# A helical minibinder against a transcription activator effector binding protein

The starting design is a 63-residue minibinder that lays its first helix along a transcription activator effector binding protein from Alcanivoracaceae.

Target sequence: MTEPRVVKQPGRIIAGIQIRTSNELEMRPDDARIPRLWQSFESEKLNEVIPDKAAGSPVYGVYTEYSNGVDGEYSVLAGVEVTDEAKVPEDYVTAVLNAGDYLVFEGQGQLDKIVPETWARVWAYFESADAPERTFETDYEIYESTDKVTLYVGIR

Starting design: NNKEYVELTIGILIGARIIAVDYYAFKAAKEGKAEEVKEEVEEIKEKYMEVPEELIEEILEQQ

A model of the two together, with the target as the first chain:
């Protein structure tokens, strides 16, 4: 198994729309909330219409407000990076990605396959005795193209 | 372009459905219960590979 690399990331401000959910809800087709979040992100054209979008921002999926790590509730925000939170209308939600150290996991291929596969690599990696401790403060996905995802997983 | 953006979001939302099921299977395997949940996991994944018809219609209406 290839070792993921550690990178230091700056703080960032991401603006978009947010839901609260859990993996228990998401595994049930009638209860899942994340798919509708992304449907709304697309139908409202948020990649294009959010004011003050940072130049060249990829699409972000942000995971925050963990109540009990992977087993509890968490918030998911679909959005783009902005440069000045004060310029973002109040009907959008903003999240601050913590500055700090992250493990980076990359996937390439059809997104519907590589997104879950890349998350599975995260879970498998953190089973290792050598893995650092996850912070469970902010974790995020970036989508730079229709065939690539990069996961940033916060660590101590 | 609208079509690439639609393809991006379909990929993300289908992937998101599979993540939770894969996590459920991962937990079951850690507890030695992989075989107990195998059929359930496969059935859920088959449902999640289908894009809802109303989502398809909504996406096409935005072109």
């Amino acid at each position: 198994m290839t070792e993921p690399r550690v990178v230091k990331q700056p703080g960032r401000i991401i603006a978009g729309i947010q839901i609260r959910t859990s993996n228990e809800l998401e595994m049930r087709p009638d209860d899942a909330r994340i798919p509708r979040l992304w449907q709304s992100f697309e139908s409202e054209k948020l990649n294009e219409v959010i004011p003050d979008k940072a130049a060249g921002s990829p699409v972000y999926g942000v995971y925050t407000e963990y109540s009990n790590g992977v087993d509890g509730e968490y918030s998911v925000l679909a959005g783009v990076e902005v440069t000045d939170e004060a310029k973002v209308p109040e009907d959008y939600v903003t999240a601050v990605l913590n500055a700090g150290d992250y493990l980076v996991f990359e996937g390439q291929g059809q997104l519907d396959k590589i997104v879950p596969e890349t998350w599975a690599r995260v879970w498998a990696y953190f089973e290792s005795a050598d893995a650092p401790e996850r912070t469970f403060e902010t974790d995020y996905e970036i989508y730079e193209s229709t065939d690539k995802v990069t996961l940033y997983v916060g660590i101590r | 372009n609208n079509k690439e953006y639609v393809e991006l979001t379909i990929g993300i939302l289908i992937g998101a459905r599979i993540i939770a099921v894969d996590y459920y299977a991962f937990k079951a395997a850690k507890e030695g219960k992989a075989e107990e949940v195998k059929e359930e996991v496969e059935e859920i994944k088959e449902k999640y590979m289908e894009v809802p018809e109303e989502l398809i219609e909504e996406i096409l209406e935005q072109q």

Early in helix 1, binder Leu8 and Ile12 rest against target Tyr143. Further along, binder Ile19, Tyr23 and Phe26 gather around target Trp123. Helix 2 contributes less, touching the target around Pro29 and at Gln39.

All structures and outcomes here are predictions, and none rests on a binding measurement. Each design is compared with the working design, the best one so far.

## 1. Asp22Met + Tyr48Leu

Asp22Met + Tyr48Leu leaves computed binding about the same. Binder Met22 keeps target Trp123 and adds Pro116, while binder Leu48, lacking a hydroxyl, gives up hydrogen bonds to the target backbone at Glu26, Met27 and Arg28. The effects may cancel or both be small. Neither substitution is kept.

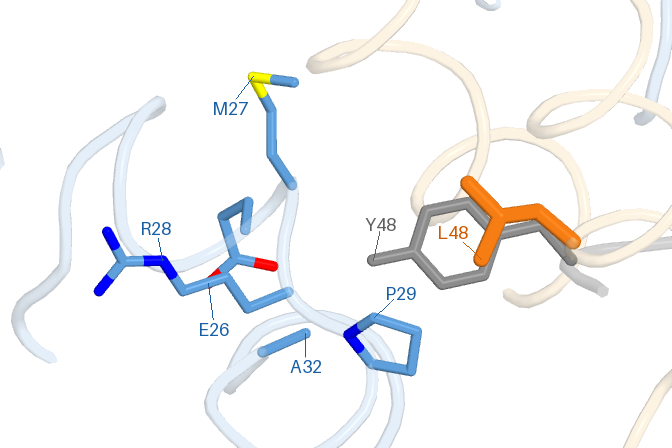
Tyr48Leu beside target Glu26 to Pro29 and Ala32, with the old side chain gray, the new one orange and target residues blue. Each close-up shows one of several predicted models, with close polar atoms joined by dashes; the discussion ignores those that don't recur across predictions.

## 2. Glu4Leu + Leu8Tyr

The predicted effect of Glu4Leu + Leu8Tyr is negative. Binder Leu8 originally sits against target Leu111, Tyr143 and Thr146, while binder Glu4 only grazes Thr146. The variant cannot be placed reliably, so crowding by the larger tyrosine is only a guess.

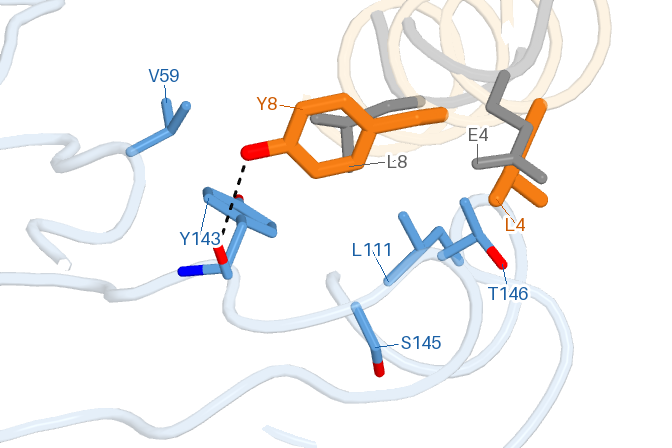
Glu4Leu + Leu8Tyr with target Val59, Leu111, Tyr143, Ser145 and Thr146.

## 3. Tyr23Val + Lys47Met

Tyr23Val + Lys47Met underperforms in silico. Binder Tyr23 starts against target Val70 and Trp123 and hydrogen-bonds to Asp71, while binder Lys47 touches target Pro29. Valine lacks tyrosine's reach and hydroxyl, but with paired substitutions and no trustworthy model of the complex, the cause stays open.

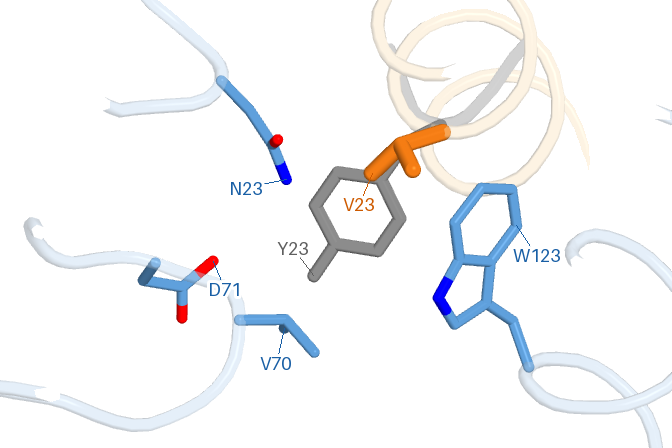
Tyr23Val with target Asn23, Val70, Asp71 and Trp123.

## 4. Glu4Trp + Leu13Ala

Glu4Trp + Leu13Ala is computed to be roughly neutral. Binder Trp4 makes fuller contact with target Thr146, and binder Ala13, although shorter than leucine, still reaches target Pro35.

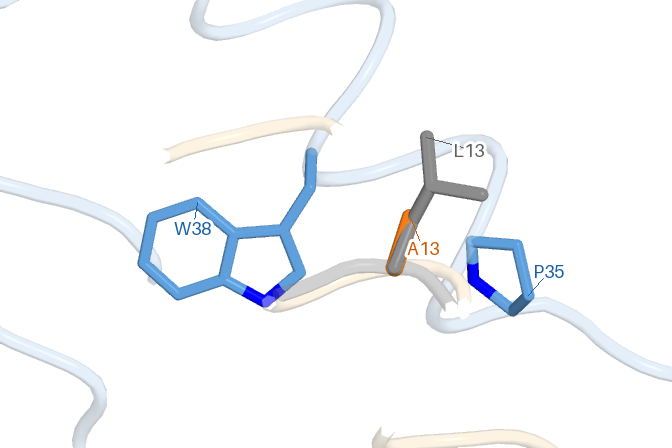
Leu13Ala near target Pro35 and Trp38.

## 5. Asn2Gln

Asn2Gln makes little predicted difference. The longer amide loses the hydrogen bond to target Lys45 and only brushes Glu42, Lys45 and Glu48, suggesting that this bond at the helix tip contributes little.

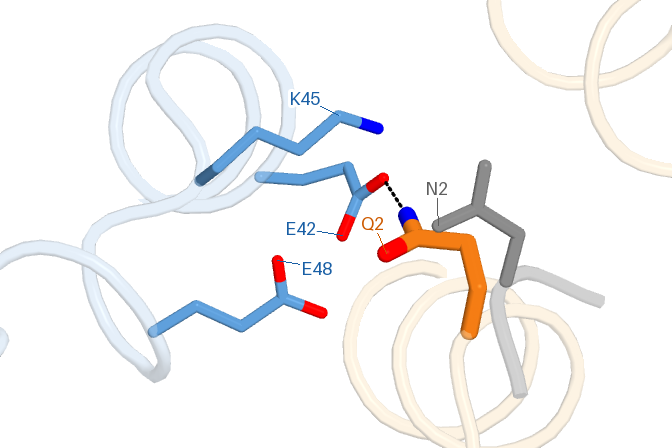
Asn2Gln near target Glu42, Lys45 and Glu48.

## 6. Val21Ile + Gln62Lys

With Val21Ile + Gln62Lys, computed binding holds steady. Binder Ile21 meets target Met27 as valine does. Binder Lys62 replaces a residue with no lasting contact and merely skims target Lys45.

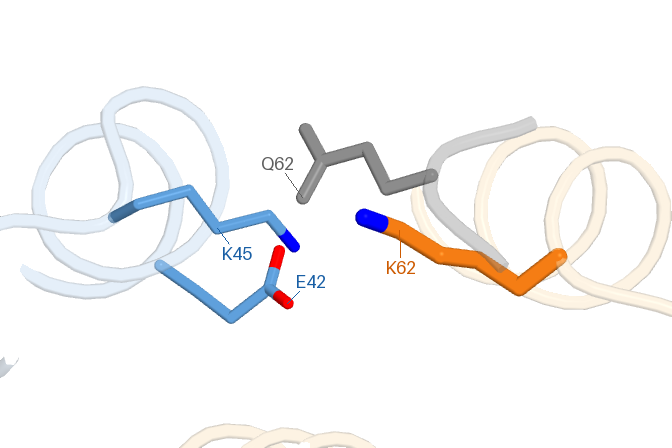
Gln62Lys near target Glu42 and Lys45, with the old binder overlaid on the new pose.

## 7. Arg17Ser

Computed binding goes up sharply with Arg17Ser. Both side chains touch target Pro35, but with serine present, binder Leu13 gains target Trp38 and Gln39, and binder Phe26 gains target Ala124. Some contacts disappear, including binder Ala16 with target Ile34. A small residue facing Pro35 plausibly lets the helix settle better than bulky arginine allows. This becomes the working design.

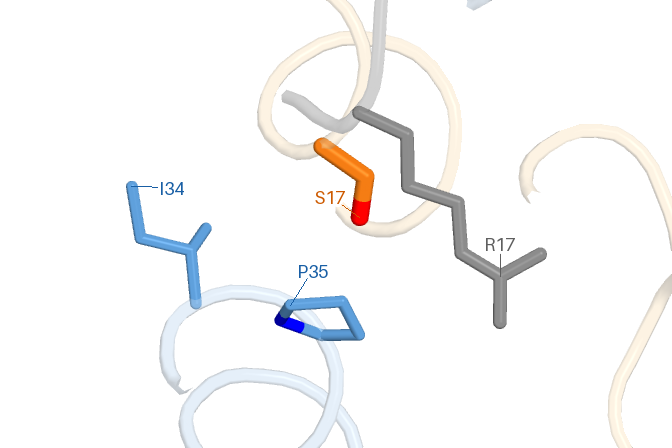
Arg17Ser beside target Ile34 and Pro35.

## 8. Phe26Arg

Phe26Arg is computed to be unfavorable. Arginine retains contact with target Trp123 and Ala124 and turns packing against Glu127 into a salt bridge. That charge pair apparently cannot replace an aromatic ring beside the tryptophan.

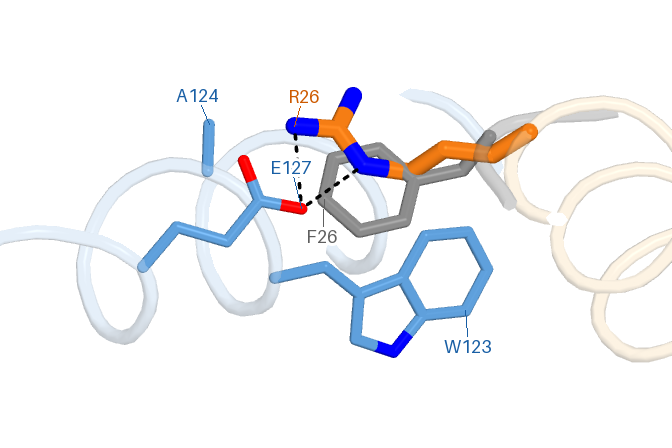
Phe26Arg with target Trp123, Ala124 and Glu127.

## 9. Leu55Tyr

Leu55Tyr roughly matches the working design in silico. Leucine lies against target Glu42, whereas tyrosine lies against Gln39, exchanging partners along the same target helix without evident benefit.

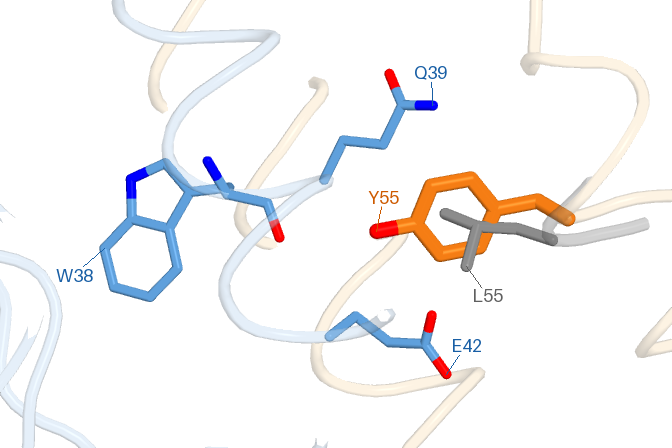
Leu55Tyr near target Trp38, Gln39 and Glu42.

## 10. Asp22Met

The Asp22Met design is expected to be a weaker binder. Methionine keeps target Trp123 and adds Pro116. Elsewhere, binder Tyr23 gains a hydrogen bond to target Asp71, and binder Pro52 loses target Gln39. These contacts do not readily explain the decline.

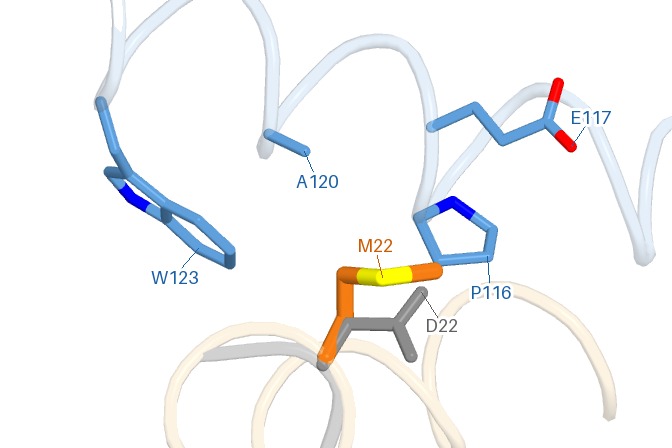
Asp22Met with target Pro116, Glu117, Ala120 and Trp123.

## 11. Glu4Leu

Glu4Leu alone has no clear predicted effect. Leucine rests on target Thr146, which glutamate scarcely reaches. Its neutrality points toward Leu8Tyr as the liability in design 2, although the background differs.

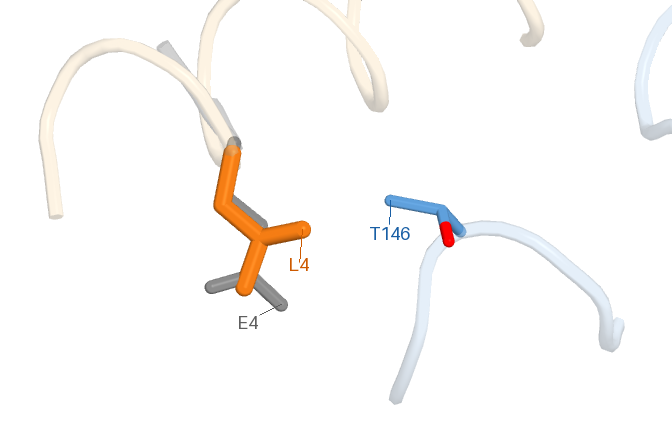
Glu4Leu beside target Thr146.

## 12. Tyr5Gln + Tyr48Leu

Tyr5Gln + Tyr48Leu outperforms the working design in silico. Binder Gln5 keeps contact with target Asn47, and its amide adds a hydrogen bond. Binder Leu48 sits on target Met27 and Pro29, giving up Ala32, Pro35 and the hydrogen bond to the Glu26 backbone.

An amide suits asparagine, and leucine suits a nonpolar patch, but neither substitution is tested alone, so neither can take the credit. Both are carried forward.

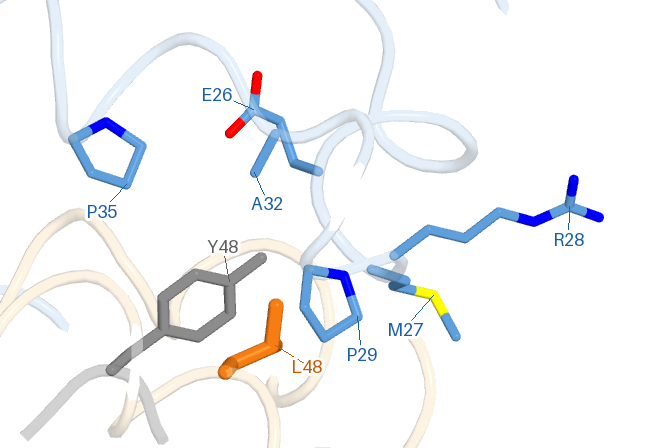
Tyr48Leu with target Glu26 to Pro29, Ala32 and Pro35.

## 13. Leu8Tyr

With Leu8Tyr, computed binding goes down. Tyrosine keeps target Val59, Leu111, Tyr143 and Thr146, adding Ser145 and a hydrogen bond to the Tyr143 backbone. However, binder Gln5 loses target Asn47, and binder Val6 loses target Glu42. Fitting the ring may displace the start of the helix.

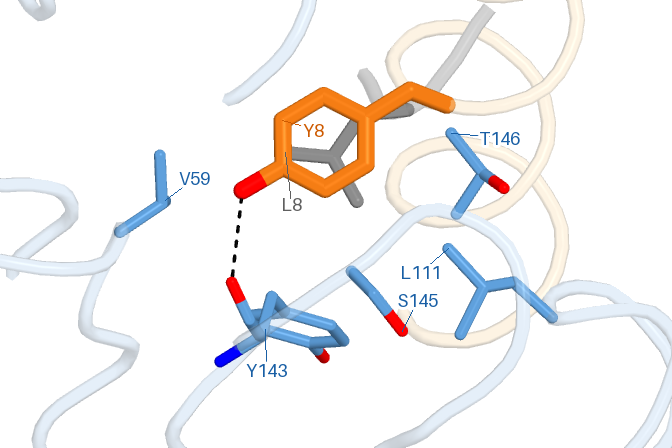
Leu8Tyr among target Val59, Leu111, Tyr143, Ser145 and Thr146.

## 14. Asn2Lys + Thr9His

Asn2Lys + Thr9His hardly moves computed binding. Binder Lys2 drops the hydrogen bond to target Lys45. Binder His9 trades target Trp38 for Phe41 and, like threonine, hydrogen-bonds to Glu42, which may explain the tolerance.

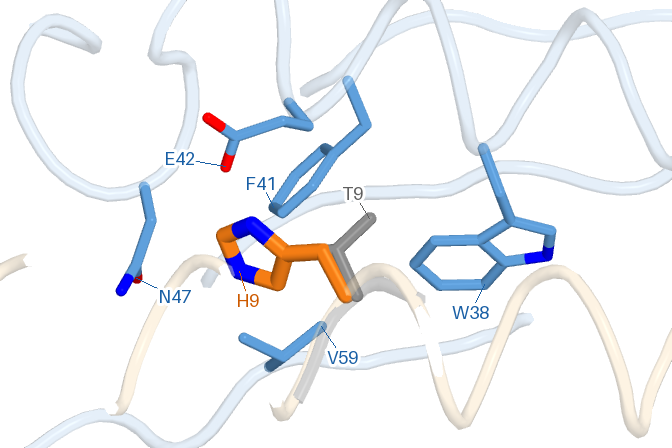
Thr9His with target Trp38, Phe41, Glu42, Asn47 and Val59.

## 15. Ala20Ile

Ala20Ile has a negative predicted effect. Isoleucine adds target Met27 to alanine's partners, Asn23 and Glu26, while binder Leu8 loses target Leu111. A branched hydrophobic group probably fits poorly against those polar neighbors.

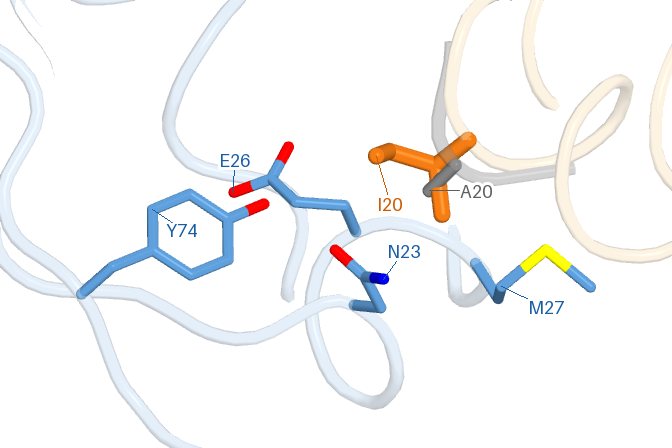
Ala20Ile with target Asn23, Glu26, Met27 and Tyr74.

## 16. Val6Asp

Val6Asp is computed to be strongly unfavorable. Valine leans on target Glu42, whereas aspartate brings a negative charge close to that carboxylate. Repulsion is the likely cause, and may also explain why binder Leu8 loses target Val59, Leu111 and Tyr143.

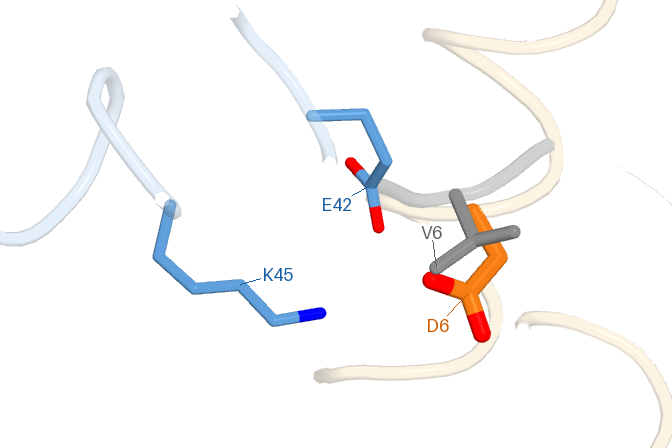
Val6Asp near target Glu42 and Lys45.

## 17. Ser17Tyr

The Ser17Tyr design is expected to be a much weaker binder. Serine only lightly touches target Glu26 and Pro35, while tyrosine spreads over Pro29, Ala32 and Pro35. Meanwhile, binder Leu13 loses target Trp38, and binder Leu8 loses target Leu111 and Thr146. As with arginine, bulk here seems to compromise how the rest of the helix sits.

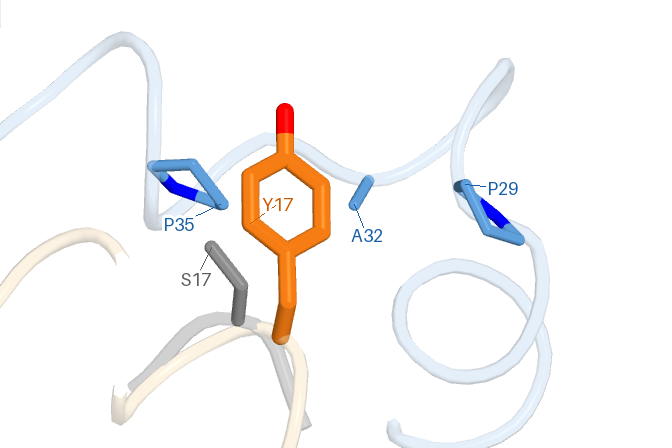
Ser17Tyr with target Pro29, Ala32 and Pro35.

## 18. Pro52Leu

The predicted effect of Pro52Leu is positive. Proline has no consistent partner, whereas leucine reaches target Pro35. Binder Ser17 also settles against Pro35, and binder Ile44 and Lys47 regain target Pro29, although binder Val6 and Leu8 lose contacts. Added nonpolar packing may be responsible, perhaps helped by leucine's greater preference for helices. The substitution joins the working design.

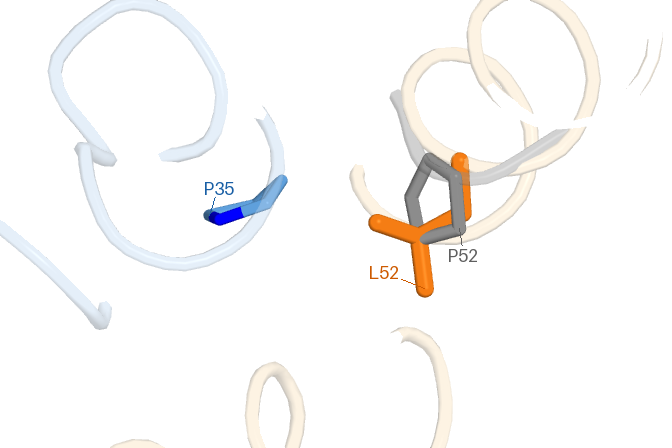
Pro52Leu beside target Pro35.

## 19. Tyr24Leu

Tyr24Leu leaves predicted binding essentially unchanged and is not kept. Either side chain lies against target Met27, so this contact appears not to need an aromatic ring.

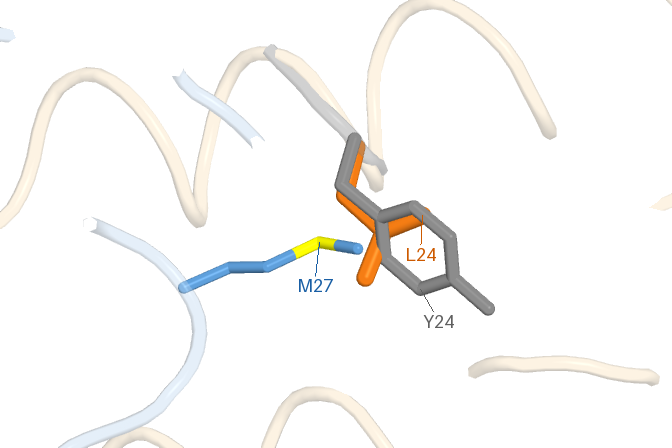
Tyr24Leu beside target Met27.

## What the target wants

The best design overall is design 18, which carries Tyr5Gln + Arg17Ser + Tyr48Leu + Pro52Leu and is expected to be a far stronger binder than the start.

Final design: NNKEQVELTIGILIGASIIAVDYYAFKAAKEGKAEEVKEEVEEIKEKLMEVLEELIEEILEQQ

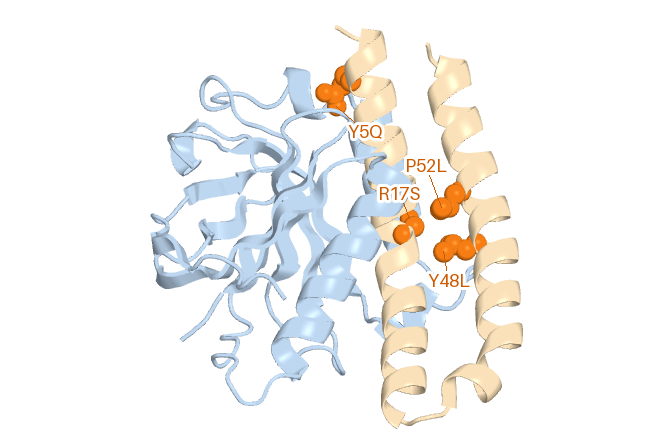
The final complex, with the target pale blue, the binder pale orange and side chains that differ from the start as orange spheres.

The predictions favor a largely nonpolar face on helix 1. Binder Ile12 and Leu13 cover target Trp38, while binder Ile19, Tyr23 and Phe26 surround target Trp123. Between these patches, small side chains are preferred: serine at binder position 17, facing target Pro35, and alanine at binder position 20. The binder also fares better with leucine than tyrosine at 8, aspartate than methionine at 22, and phenylalanine than arginine at 26.

On helix 2, the predictions favor binder Leu52 against target Pro35, and binder Leu48 against target Pro29 when paired with binder Gln5, which hydrogen-bonds to target Asn47. Binder positions 2, 4, 24 and 55 tolerate the alternatives tried.

The predictions most strongly disfavor bulk at binder position 17 and a negative charge at binder position 6, beside target Glu42. Extra local contacts are a poor guide on their own, since a larger side chain can gain them while the helix loses others elsewhere.